# Recognition of the phage Pf3 protein G5P by a nanobody

The target, DNA-binding protein G5P from Pseudomonas phage Pf3, presented a surface of strands and loops on which aromatic, polar and charged side chains lay together. Covering nonpolar groups releases water favorably, but covering a polar group costs hydration unless a partner replaces the water. A nanobody had to settle both accounts within one shape. All structures and binding effects described here were computed from modelled interfaces, and none was measured.

Target sequence: MNIQITFTDSVRQGTSAKGNPYTFQEGFLHLEDKPFPLQCQFFVESVIPAGSYQVPYRINVNNGRPELAFDFKAMKRA

Starting nanobody: EVQLVESGGGLVQPGGSLRLSCAASGGTSSSDMMGWFRQAPGKEREFVAAIIVRNGLTAYADSVKGRFTISADNSKNTAYLQMNSLKPEDTAVYYCAKKSRSGRIDWGQGTLVTVSS

Residues were numbered sequentially along each chain, without an antibody numbering scheme. Mutations refer to the nanobody, and each mutant was compared with the parent, the best design up to that point. The starting nanobody could not be placed reliably on the target.

1. The mutant M34->R/L57->I/K99->I/R104->G scored below the parent. It put a charge into CDR1, moved a side-chain branch in CDR2 and removed positive charges from CDR3. Neither molecule had a dependable pose, so contacts could not explain the difference. The starting sequence remained the parent.

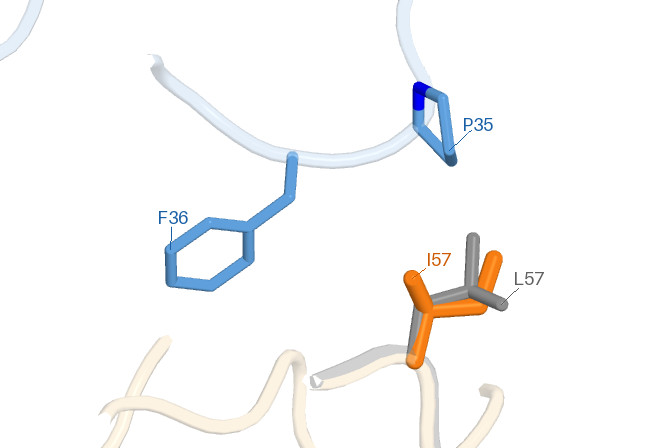
L57->I is shown near target P35 and F36, with the old binder laid onto the new pose (old side chain gray, new orange, target residues blue). Each close-up shows one of several predicted models, with close polar atoms joined by dashes; the discussion ignores those that don't recur across predictions.

2. With M33->F/N55->D, the predicted effect was negative. A rigid ring replaced a flexible thioether in CDR1, and an acid replaced an amide in CDR2. The binding geometry was still uncertain, and neither mutation could be singled out. Both were dropped.

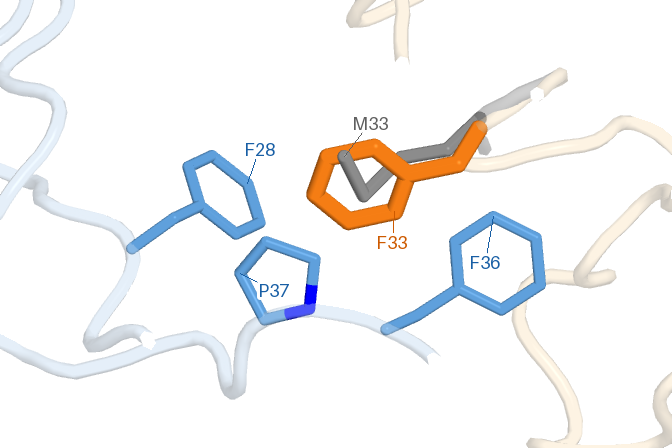
M33->F is shown near target F28, F36 and P37, with the old binder laid onto the new pose.

3. A50->V/K99->E was more likely to bind, by the model, and became the parent. A defined interface now appeared. V50 in CDR2 rested against target F28 and F36, while E99 in CDR3 lay against target F36 and formed a salt bridge with target K34. Valine plausibly offered the rings more nonpolar surface than alanine, and the charge reversal may have turned repulsion into attraction. Their separate contributions were not resolved.

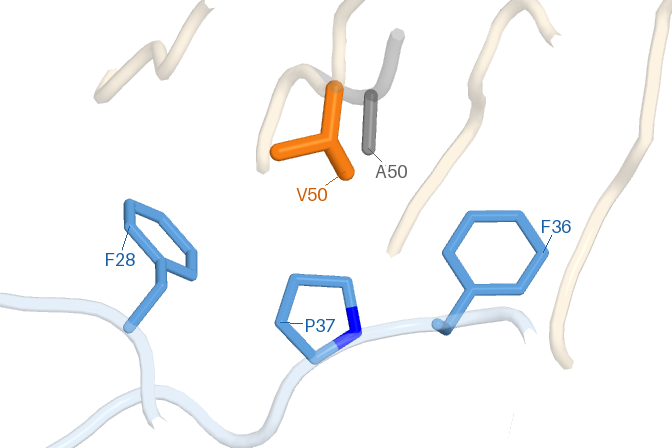
A50->V is shown with target F28, F36 and P37.

4. L57->I/I105->V scored about level with the parent. In CDR2, L57 had touched target T8, E26 and F28, and isoleucine kept E26 and F28 but lost T8. In CDR3, the shorter V105 met target P35 and F36 just as isoleucine had. These conservative exchanges apparently preserved enough packing, but the parent was retained.

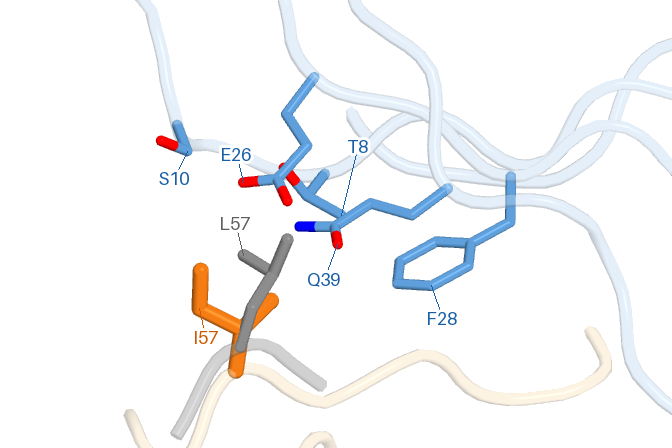
L57->I is shown with target T8, S10, E26, F28 and Q39.

5. I52->N made no appreciable predicted difference. This CDR2 isoleucine had lain against target F28 and Q39. Asparagine instead hydrogen-bonded to Q39, and the nanobody's M33 gained contact with target F28. The position thus accepted either kind of chemistry, perhaps because the new interactions offset the lost packing. The mutation was not adopted.

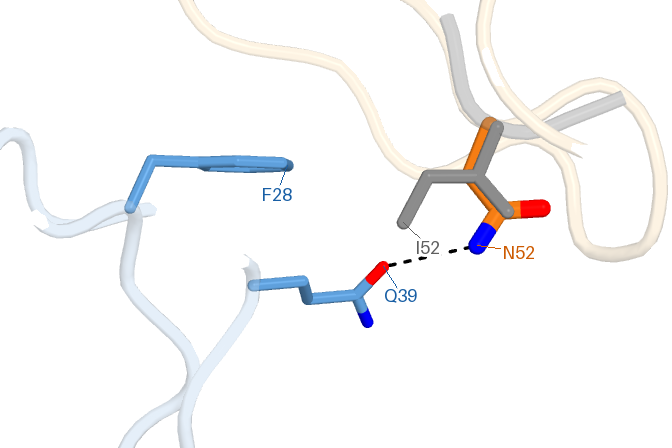
I52->N is shown with target F28 and Q39.

6. M33->F/L57->I was predicted to be severely damaging and was discarded. In the parent, M33 touched target F36, and L57 reached target T8, E26 and F28. The mutant had no reliable pose. Because I57 had been tolerated in mutant 4, suspicion fell on accommodating the stiff ring at 33 in this background, though that mutation was not tested alone.

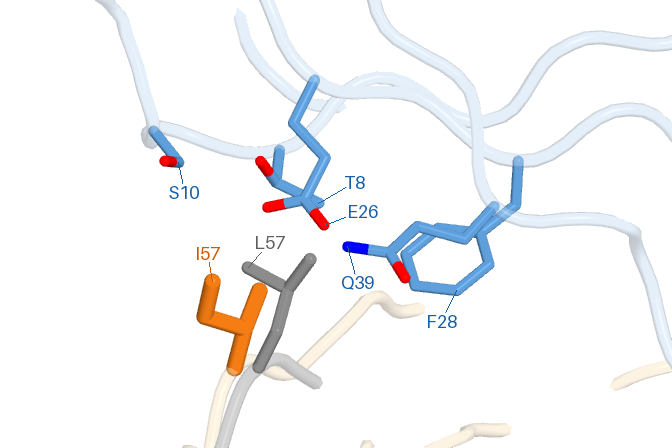
L57->I is shown with target T8, S10, E26, F28 and Q39.

7. The model rated M33->L/L57->M/A59->S less likely to bind. Besides altering the side chains facing target F36 and F28, it added a hydroxyl in CDR2 where A59 had met target T6 and F28. The pose became uncertain. Burying that hydroxyl may have been costly, but the reshaping at 33 and 57 could equally have been responsible. The parent stood.

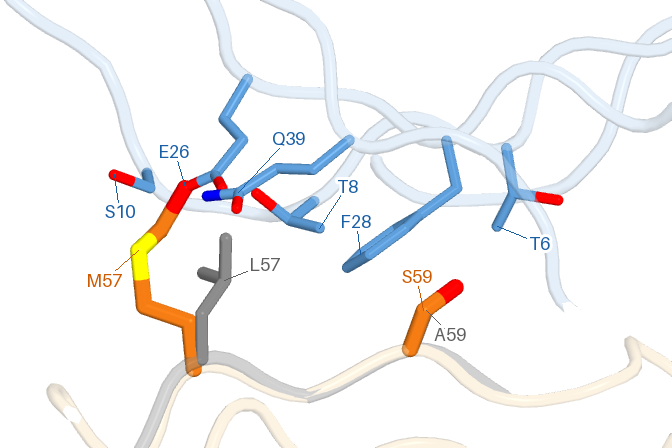
L57->M/A59->S is shown with target T6, T8, S10, E26, F28 and Q39.

8. G35->W scored far below the parent and was set aside. The CDR1 glycine had only grazed target F36, and with tryptophan no dependable complex was obtained. Light contact need not mean spare room: the indole probably crowded either the target ring or the neighboring nanobody side chains.

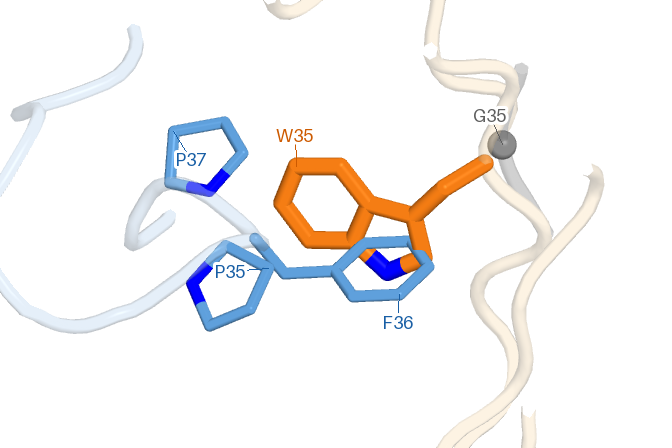
G35->W is shown near target P35, F36 and P37, with the mutant laid onto the earlier design's pose.

9. T58->S/I105->V was predicted to be advantageous and was carried forward. Each mutation removed a methyl group. S58 in CDR2 brushed target T8 and F28 as threonine had, and V105 kept target P35 and F36. Elsewhere, the nanobody's M33 gained target F28. Trimming may have let the surfaces settle together, although the contacts at the mutated positions did not explain the gain.

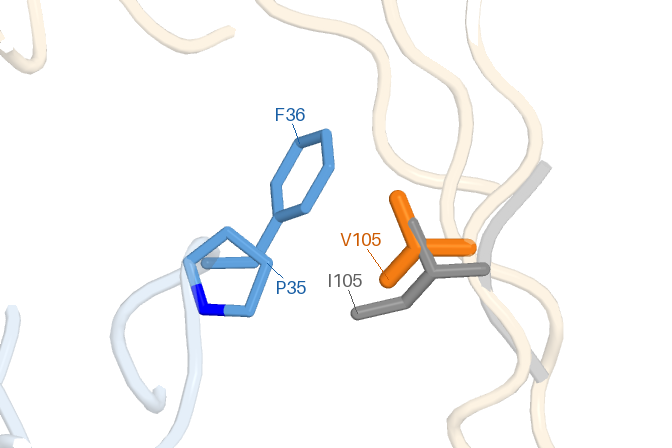
I105->V is shown with target P35 and F36.

10. For M33->F/I52->N/R54->G/L57->I, the predicted effect was positive, and the mutant became the parent. F33 kept methionine's contacts with target F28 and F36 and extended to Q39. N52 exchanged packing on target F28 and Q39 for a hydrogen bond to Q39. I57 retained target E26 and F28 but gave up T8 and Q39, while framework F47 gained target P37. Position 54 in CDR2 had no persistent contact before or after.

The F33 and I57 pair had fared very badly in mutant 6, so its effect depended on context. The smaller N52 may have made room for the ring, but G54, S58 and V105 also distinguished the two mutants.

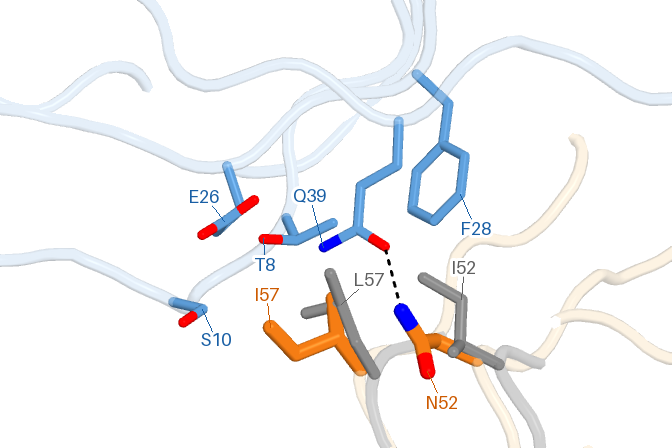
L57->I and I52->N are shown with target T8, S10, E26, F28 and Q39.

11. N52->I/E99->Q was much less likely to bind, by the model. It removed the group that hydrogen-bonded to target Q39 and neutralized the glutamate lying against target F36, and the pose was no longer well defined. Isoleucine had served at 52 in earlier parents, so crowding beside the nanobody's F33, loss of the charge, or both could have been responsible. Neither mutation was kept.

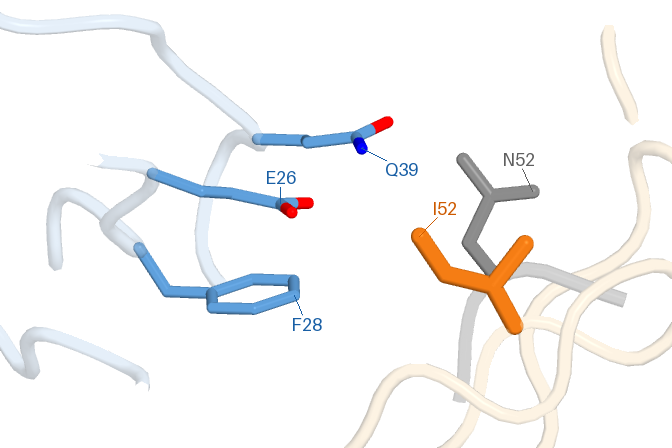
N52->I is shown with target E26, F28 and Q39.

12. M34->W/A59->F had a strongly negative predicted effect, leaving the parent unchanged. M34 had scarcely reached target F36, and A59 had sat against target F28. With large rings at both positions, the nanobody could not be placed reliably. Overfilling was a reasonable inference, whether at the interface or within the nanobody's own core.

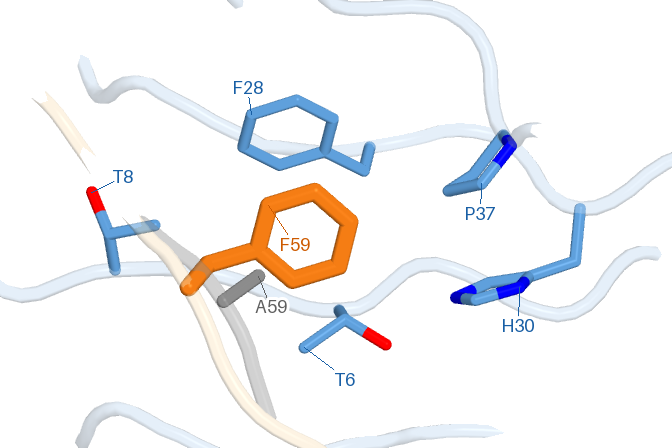
A59->F is shown with target T6, T8, F28, H30 and P37.

13. N55->D scored above the parent and replaced it. The CDR2 asparagine had made only glancing contact with target Q39, whereas aspartate hydrogen-bonded to it. N52 also gained packing on target Q39, and I57 reached target T8. A carboxylate is a strong acceptor for a glutamine's amide hydrogens, which probably steadied the loop. Here the gain belonged to a single mutation, one that had been discarded with mutant 2 before any pose was established.

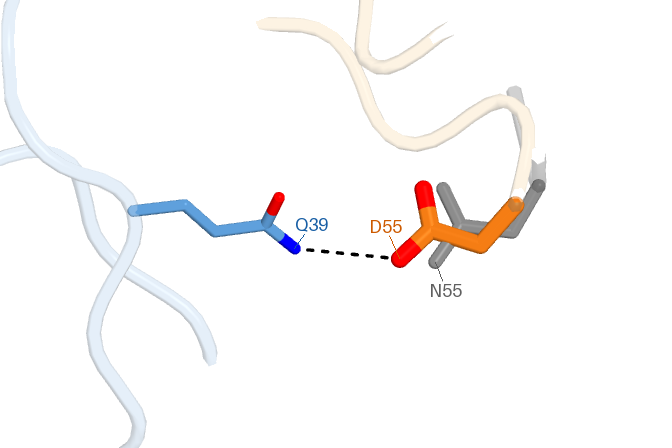
N55->D is shown with target Q39.

14. By the model, D55->G/E99->T was highly damaging. Glycine removed the side chain that bonded to target Q39, and threonine put a short, neutral branch where glutamate had lain along target F36. No trustworthy pose remained. Losing the acids probably weakened both regions, although the blame could not be divided. The parent was kept.

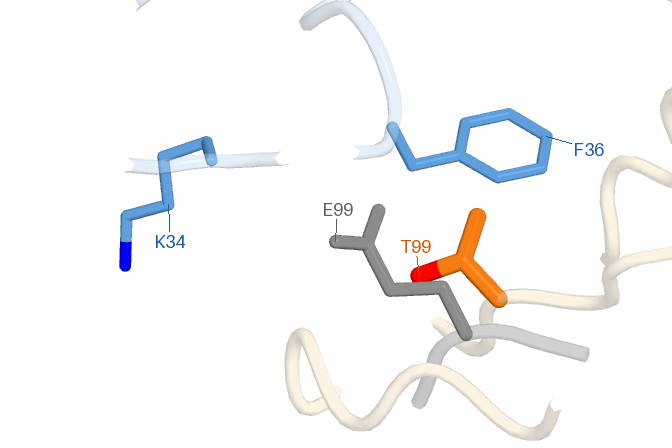
E99->T is shown with target K34 and F36.

15. D55->S/E99->Y fell far below the parent in the predictions and was not retained. S55 lost the bond to target Q39, and the pose shifted. Y99 left target F36 for F28 and P37, hydrogen-bonding to the P37 backbone. The nanobody's F37 moved from target P35 to P37, and its F33 and V50 both lost target F36. The new contacts apparently failed to repay the disruption around that ring and at Q39.

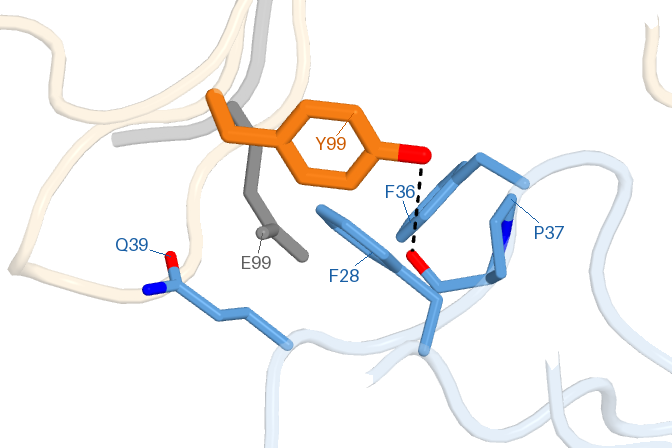
E99->Y is shown with target F28, F36, P37 and Q39, with the old binder laid onto the new pose.

16. The predicted effect of F33->R/K98->N was large and negative, and the parent stood. R33 kept target F36 and hydrogen-bonded to the backbone of target P37, but lost phenylalanine's contacts with F28 and Q39. N52 packing and the D55 bond at target Q39 disappeared, as did I57 contact with target T8. Position 98 in CDR3 only skimmed target F36 in either form. This suggested, without proving, that the ring at 33 supported the neighboring CDR2 contacts.

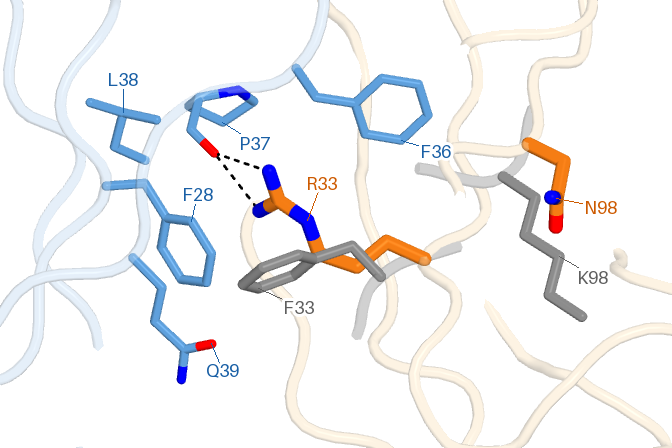
F33->R/K98->N is shown with target F28, F36, P37, L38 and Q39.

17. T28->I/S31->G/S58->A was more likely to bind, by the model, and was adopted. The CDR1 positions 28 and 31 had no lasting target contact in either form, and A58 brushed target T8 and F28 as serine had. The gains came in the framework, where D62 met target G51 and K65 formed a salt bridge with target D9. A small adjustment of loop shape or approach was possible, but the local contacts offered no explanation.

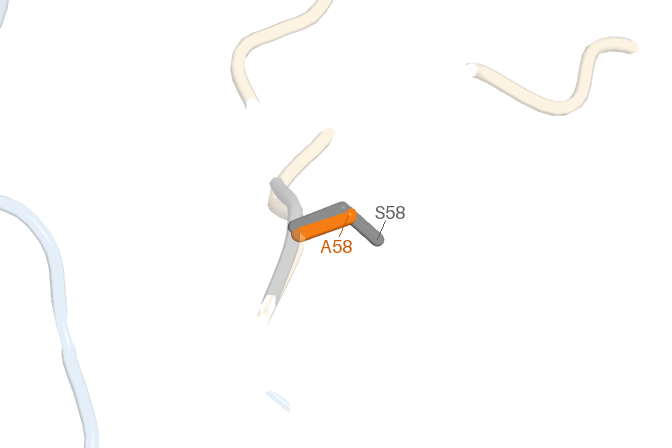
S58->A is shown, with no target residue close enough to be drawn.

Mutant 17 was the best design overall. It scored far above the starting nanobody, and its interface was predicted with confidence.

Final nanobody: EVQLVESGGGLVQPGGSLRLSCAASGGISSGDFMGWFRQAPGKEREFVAVINVGDGIAAYADSVKGRFTISADNSKNTAYLQMNSLKPEDTAVYYCAKESRSGRVDWGQGTLVTVSS

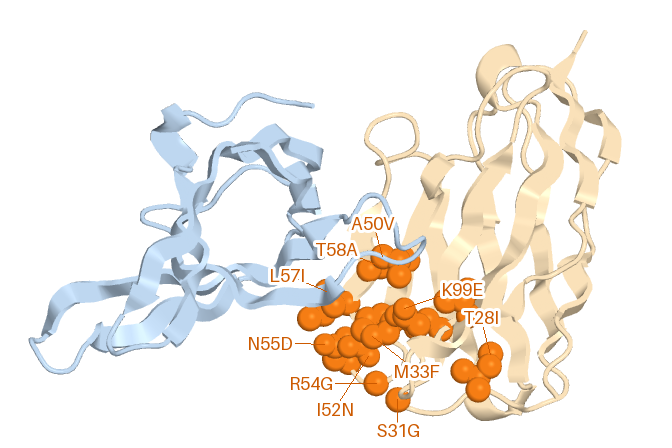
The final complex is shown with the target in pale blue, the nanobody in pale orange and the side chains that differ from the start as orange spheres.

The predictions favored a closely fitted, largely nonpolar cover for target F28 and F36. The nanobody's F33 and V50 touched both rings, and its small A59 met target T6 and F28. Its F37, A97, V105 and W107 enclosed the target's P35 and F36 loop, with F47 against target H30 and P37. Glutamate was favored at nanobody position 99, against target F36. Every mutant that replaced it scored far lower, but each carried another mutation, and its early salt bridge to target K34 was absent from the final interface.

Around this center, the model preferred matched polar groups. Target Q39 took hydrogen bonds from N52 and D55, with the acid at 55 the most directly supported choice. Nearby, the aliphatic I57 lay against target T8, S10 and E26. In the framework, D62 paired with target R77 and the S52 backbone, and K65 with target D9, although neither position was varied.

The predictions argued most clearly against tryptophan at nanobody position 35. On the evidence of combined mutations, they also disfavored large rings at 34 and 59, arginine at 33, and removal of the acids at 55 and 99. Phenylalanine at 33 was favored only in suitable surroundings, which here included N52, and new hydrogen bonds did not compensate when the packing around the target's rings was disturbed.